Client: The target is small ribosomal subunit protein uS11 from Prochlorococcus marinus: MAKPTKKTGSKKTKRNVPNGVAHIQSTFNNTIVSIADTAGEVIAWSSAGASGFKGARKGTPFAAQTAAEAAARRALEQGMRQIEVLVRGPGSGRETAIRALQVAGLEITLIRDVTPLPHNGCRRPKRRRV

The starting design is a 75-residue minibinder: SEMYESLIVVADFMMDVVEVESEDEARELLREFFRVLKARGPSPYHRVIVANMRKIAREMGYGKVFEEAYREAQQ

Here is the predicted structure of the unmutated complex.
């Protein structure tokens, strides 16, 4: 007889965190979803790769949906109810990820496209493989 | 806002962190993270950015590498 799970009663932070911010970054090769509280601390994140997708499939709408569902579930377990969504990147999964957050049970109060965003204080060396 | 920007900075590096395949790759990426953070200058969200990246690095199995890069950046 197998025990249910190793997690007995989610370890909550004792914070009822009803409001937060989700950030969806979607490229042609990957989608990452992170959810933070209003102080900016990330409480849940997932990516298409963490959801088991490989290679080019990490950039698909299905991979984005799965990543968003996983992150949303984690946030809901911590009491999150309402989110603002920041969306960035050209990937095909960005709208699908937004919908998945909503379907999972988070109320979206604002959607903001933040593409592009400068972080150019120092250029890192970039060498592309040919 | 600055809080949104802090999340975006973390997310940019997350796109690369989830793809690293070795400790050496993780180390180089985290050194670059701290270089970029230093170049951006002081921010009320500096602590939160570092804390978020620490958490993500630990979840990926690179917590020790994170702390090494952090100590190096403080020199």
């Amino acid at each position: 007889m197998a025990k249910p799970t190793k997690k007995t009663g989610s370890k909550k932070t004792k914070r009822n965190v009803p409001n937060g911010v989700a950030h969806i970054q979607s490229t042609f090769n990957n989608t990452i979803v992170s959810i933070a509280d209003t102080a900016g601390e990330v409480i849940a994140w997932s990516s298409a790769g963490a959801s088991g997708f490989k290679g080019a499939r990490k950039g698909t709408p299905f991979a984005a949906q799965t990543a968003a569902e996983a992150a949303a579930r984690r946030a809901l377990e911590q009491g999150m109810r309402q989110i603002e969504v920041l969306v960035r990147g050209p990937g095909s999964g960005r709208e699908t990820a937004i919908r998945a957050l909503q379907v999972a049970g988070l109320e979206i109060t604002l959607i903001r496209d933040v593409t592009p965003l400068p972080h150019n204080g120092c250029r890192r060396p970039k060498r592309r493989r040919v | 806002s600055e809080m949104y920007e802090s999340l975006i900075v973390v997310a940019d590096f997350m796109m690369d962190v989830v793809e690293v395949e070795s400790e050496d790759e993780a180390r180089e990426l985290l050194r670059e993270f701290f270089r970029v953070l230093k170049a951006r200058g002081p921010s009320p969200y500096h602590r939160v950015i570092v804390a978020n990246m620490r958490k993500i690095a630990r979840e990926m199995g690179y917590g020790k590498v994170f702390e090494e890069a952090y100590r190096e950046a403080q020199q």

Where does it sit?

Consultant: Mainly across the target's strands. Binder helix 1 runs over target V21, H23, I32 and L86, while helix 3 meets the target's G40 to V42 loop, and both reach target W45. Every structure and outcome here reflects a computational prediction, with no laboratory measurement behind it. Each step is compared with the best design so far, the reference.

Client: Is the M14Y+E32R variant a weaker or stronger partner for the target?

Consultant: Weaker, the prediction suggests. Binder M14, in helix 1, nestles against target I32, S34 and W45, whereas tyrosine only grazes I32, S34 and V42. Binder L7 also loses target V21 and A36. Position 32, in helix 2, has no steady contact either way, so the rigid ring is the likelier cause, though neither swap is isolated.

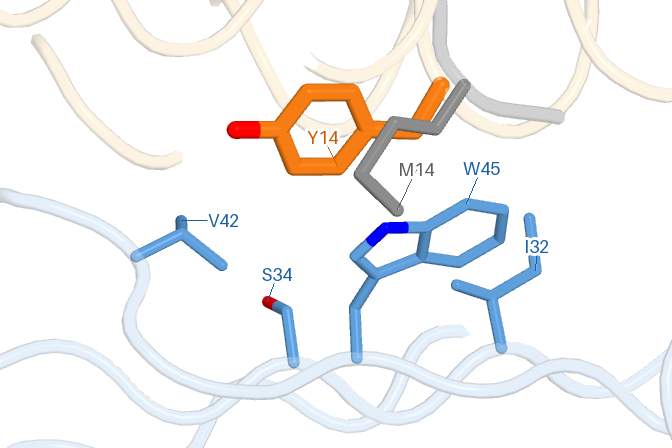
M14Y, with the old side chain gray, the new one orange, and target I32, S34, V42 and W45 blue. In every panel, a dashed line is a polar contact in that particular model; the text follows the consensus of the predictions, so the two can differ.

Client: Describe the change in predicted affinity from D12T+E32W.

Consultant: Predicted affinity falls. Binder D12, in helix 1, forms a hydrogen bond with target Q25 and a salt bridge with target R88, and neutral threonine keeps neither. The new tryptophan lies against target H119 and C122 to P125, and binder V9 reaches target L117, but the added contact apparently cannot compensate.

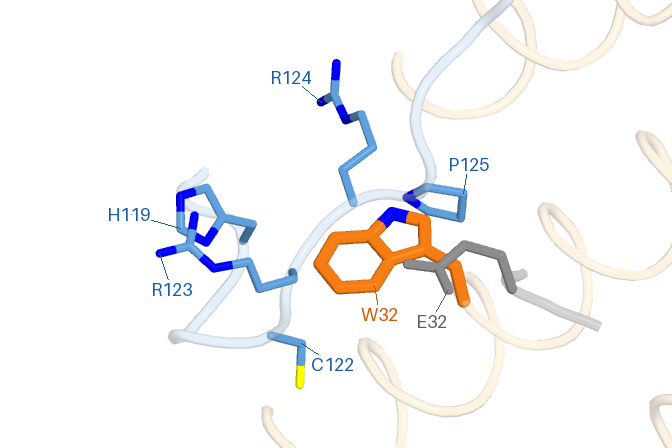
E32W with target H119, C122, R123, R124 and P125.

Client: Would D12W hurt the binder's grip?

Consultant: Yes, it is predicted to weaken binding. Tryptophan leans on target R88 and bonds to target Q25 through its own backbone, while binder Y4 gains target R112. The salt bridge disappears with both replacements of D12, which suggests its negative charge matters.

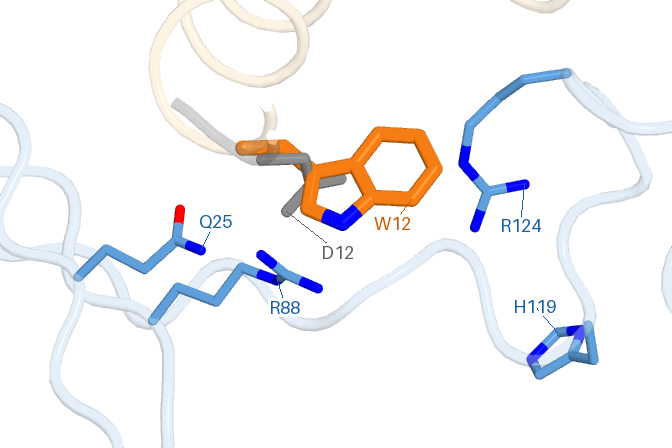
D12W with target Q25, R88, H119 and R124.

Client: Does V48I make a weaker or stronger partner?

Consultant: Apparently neither, as modelled, so the reference stays. Either side chain at this helix 3 position rests against target G40 and E41, and the extra carbon finds no new partner. Binder D12 loses its hydrogen bond to target Q25 without an evident net cost.

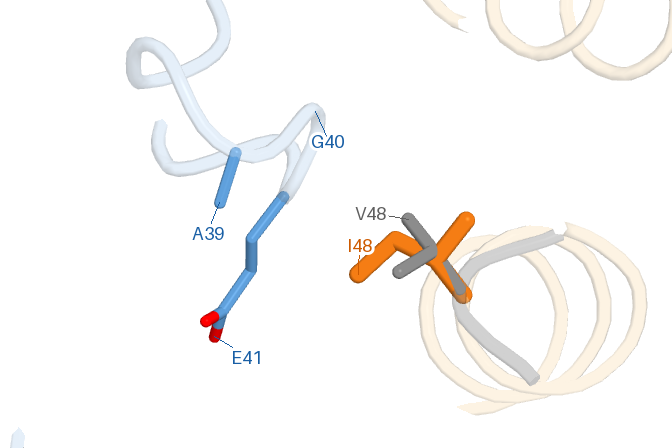
V48I with target A39, G40 and E41.

Client: What happens to predicted affinity with F33Y?

Consultant: It rises, and this becomes the reference. Neither ring at this helix 2 position touches the target steadily. Elsewhere, binder M14 gains target V42, binder E19 loses its hydrogen bond to target N30, and binder E59 lies less snugly against target W45. These contacts do not explain the gain.

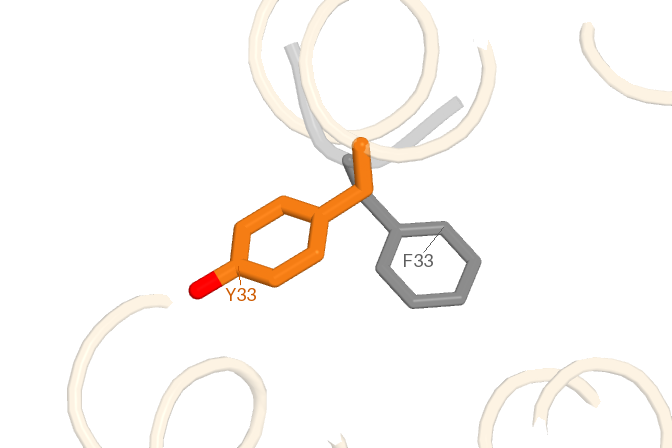
F33Y, with no target residue close enough to be drawn.

Client: Would N52K loosen the binder's hold?

Consultant: Yes, predicted binding is far weaker. Binder N52, in helix 3, hydrogen-bonds to the backbone of target G40 and V42 and fits against E41 and V42. With lysine, the binder cannot be placed reliably. A short amide can both donate and accept hydrogen bonds, which probably suits this loop better than a long, charged side chain.

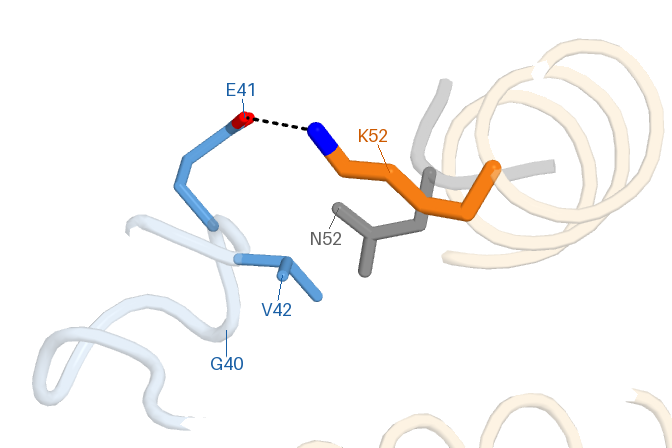
N52K with target G40, E41 and V42.

Client: Is the E59V variant a weaker or stronger partner?

Consultant: Weaker, by prediction. Binder E59, in helix 3, accepts a hydrogen bond from target W45, while valine offers only nonpolar contact. Although binder M3 gains target T38, the result suggests that the tryptophan's ring NH favors a polar partner.

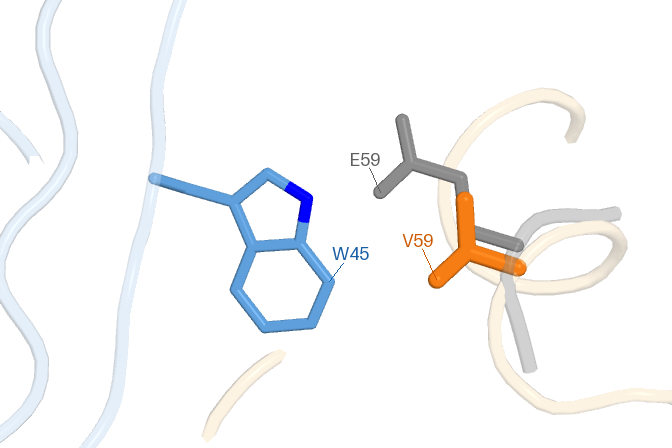
E59V with target W45.

Client: Describe how predicted affinity responds to I8Y+E59D.

Consultant: It rises, and both swaps join the reference. In helix 1, I8 touches target R88 and V114; tyrosine keeps V114 and trades R88 for H23. Aspartate preserves the hydrogen bond to target W45 with a shorter side chain. The broad ring may cover the strands better, but the credit cannot be divided between the swaps.

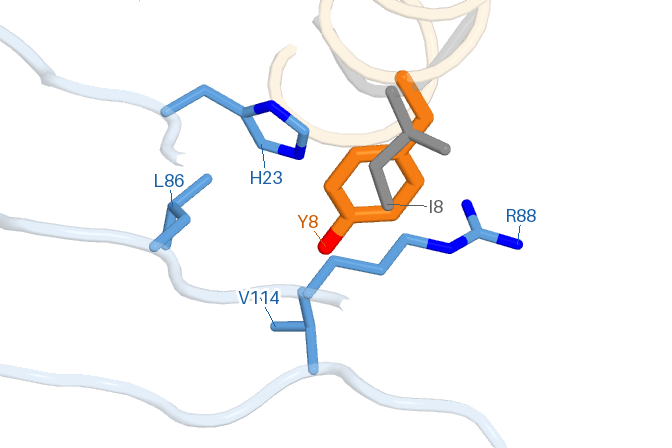
I8Y with target H23, L86, R88 and V114.

Client: Would A51R hurt the grip?

Consultant: No, predicted binding holds steady, and the reference keeps alanine. This helix 3 position goes from no lasting contact to a salt bridge with target E41. Perhaps the cost of shedding water and immobilizing arginine cancels the attraction.

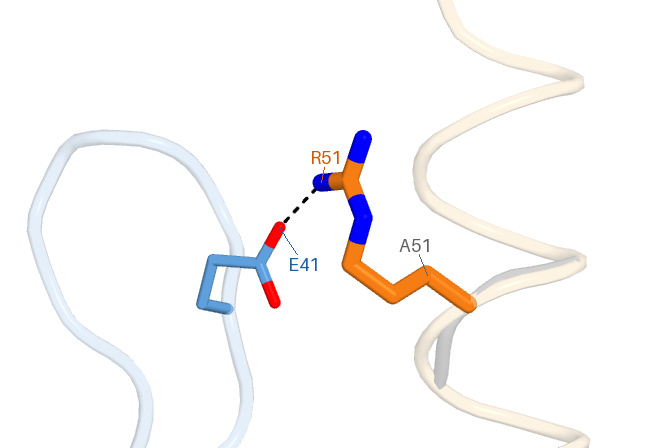
A51R with target E41, the old binder laid onto the new pose.

Client: Does L7Q give a weaker or stronger partner?

Consultant: A weaker one, as computed. Binder L7, in helix 1, covers a nonpolar patch of target V21, A36 and G40. Glutamine leaves it to hydrogen-bond with target H23. Binder M3 also loses target G40, and binder Y4 loses target V21 and E84. New contacts from binder M15 to target T27 and binder V48 to target E41 seem insufficient to replace that fit.

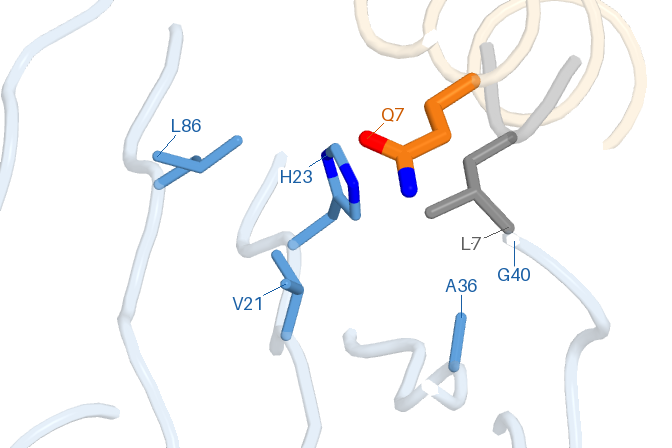
L7Q with target V21, H23, A36, G40 and L86.

Client: How does predicted affinity change with V9F+A11G?

Consultant: It rises, so the reference takes both helix 1 swaps. Position 9 has no steady target contact before or after. Binder A11 sits against target Q25, while glycine just brushes H23 and Q25. Binder Y8 gains target L86, and binder V48 gains target E41. Removing the methyl group may let the helix settle, but an indirect effect of phenylalanine is also possible.

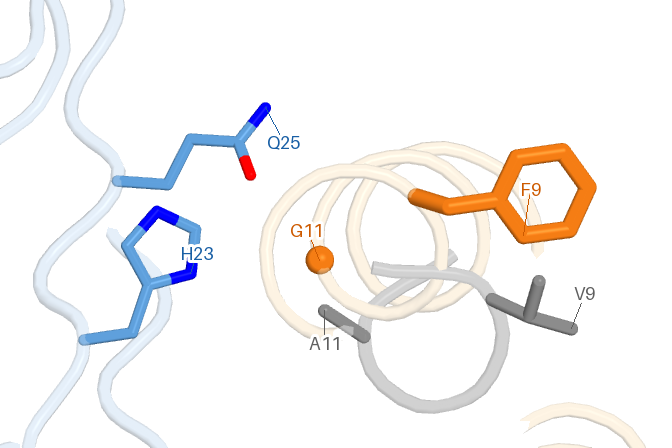
V9F+A11G with target H23 and Q25.

Client: Would Y4P+N52Q hurt the binder's hold?

Consultant: Yes, binding is expected to weaken greatly, and no dependable arrangement emerges. In the reference, Y4 in helix 1 contacts target V21 and L86 and hydrogen-bonds to target E84, while binder N52 holds the backbone of target G40 and V42. Proline may disturb the helix and glutamine may be too long for the loop; either could be responsible.

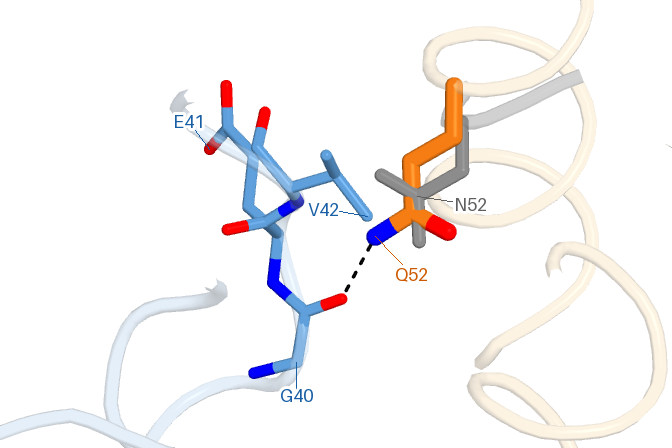
N52Q with target G40, E41 and V42.

Client: Is L7A+L29V a weaker or stronger partner?

Consultant: Weaker, the prediction indicates. Alanine gives up the leucine's contact with target V21, A36 and G40, merely skimming H23. The binder shifts: its M3 loses target G40, its Y4 loses the bond to target E84, and its Y8 trades target H23 for a hydrogen bond to the V114 backbone. Position 29, in helix 2, makes no steady contact either way. Taken with L7Q, this points to a need for nonpolar bulk at position 7.

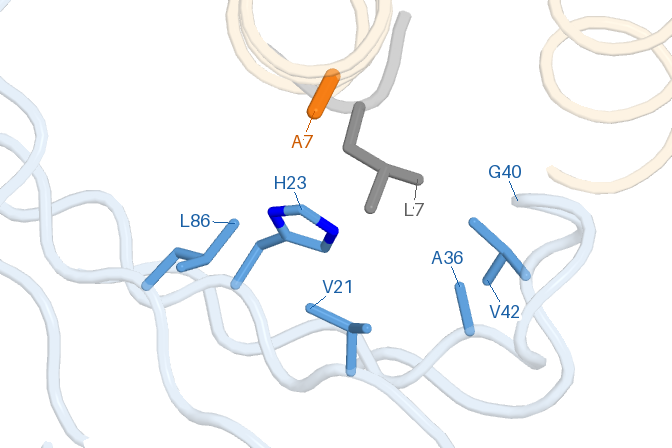
L7A with target V21, H23, A36, G40, V42 and L86.

Client: Describe the change in predicted affinity from Y4F+G11D.

Consultant: It falls sharply. Lacking the hydroxyl, phenylalanine loses the bond to target E84, and it keeps target L86 but not V21. Where glycine hardly meets the target, aspartate hydrogen-bonds to target H23 and S34, yet binder L7 loses target A36 and binder Y8 loses target L86. The missing hydroxyl, a charge crowded under helix 1, or both may account for it.

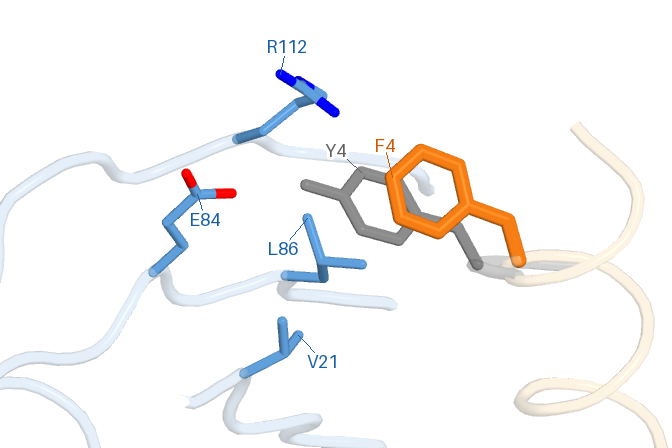
Y4F with target V21, E84, L86 and R112.

Client: Would D16A hurt the grip?

Consultant: No, binding is expected to hold steady, and the reference is unchanged. Neither residue at this helix 1 position keeps contact with the target, so this charge seems dispensable.

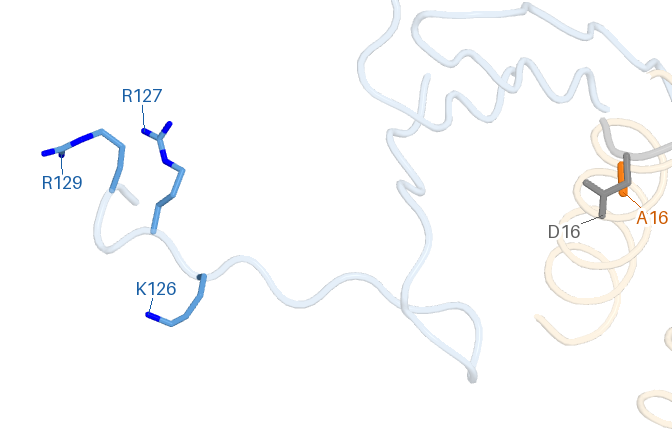
D16A with target K126, R127 and R129.

Client: Does M3H+E19W make a weaker or stronger partner?

Consultant: Far weaker, as predicted, with no trustworthy placement of the binder. In the reference's helix 1, M3 touches target G40 and E19 forms a salt bridge with target K58. Tryptophan cannot supply that charge, and histidine is more polar and less pliable than methionine, but their separate effects are unknown.

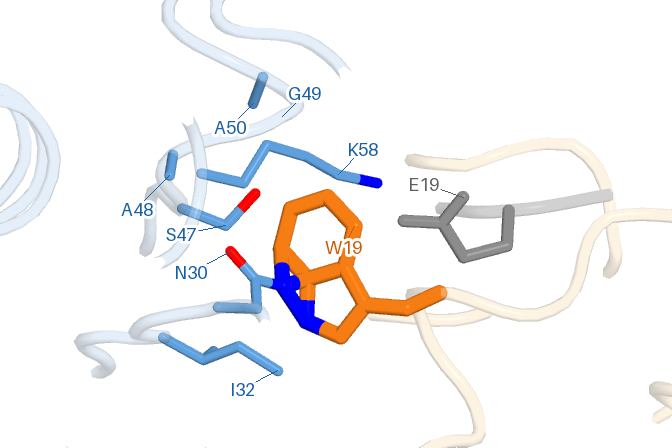
E19W with target N30, I32, S47 and K58 among the surrounding residues.

Client: Which design comes out best overall?

Consultant: The one carrying I8Y+V9F+A11G+F33Y+E59D: SEMYESLYFVGDFMMDVVEVESEDEARELLREYFRVLKARGPSPYHRVIVANMRKIARDMGYGKVFEEAYREAQQ

Its predicted binding is far better than the starting design's, and its interface is modelled with confidence, although binder R40 lies near the like charge of target R123.

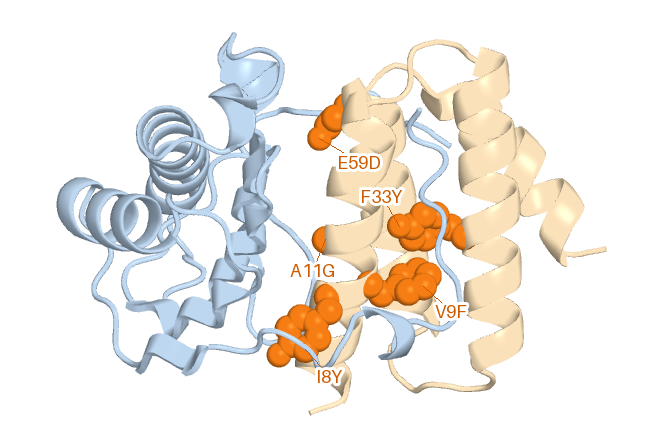
The whole final complex, target pale blue and binder pale orange, with side chains that differ from the start as orange spheres.

Client: What does this target want from a binder?

Consultant: The predictions favor a nonpolar face held by well-placed polar groups. On helix 1, that means leucine at 7 for target V21 and A36, and aspartate at 12 for target R88. Evidence from paired swaps, which is less certain, supports tyrosines at 4 and 8, a tiny residue at 11, flexible methionines at 3 and 14, and an acid at 19 facing target K58.

On helix 3, they favor asparagine at 52 for the target's loop backbone and a hydrogen-bond acceptor at 59 for target W45. Binder M15, V18, I56 and M60 add nonpolar cover around target I32 and W45, though no step tests them. Away from the interface, tyrosine at binder position 33 helps for unclear reasons.

The predictions argue against shrinking position 7 or making it polar, removing the charge at 12, or lengthening 52, and more tentatively against proline at 4, a charge at 11 or a ring at 14. They give little reason to chase extra contacts, especially at the expense of existing ones.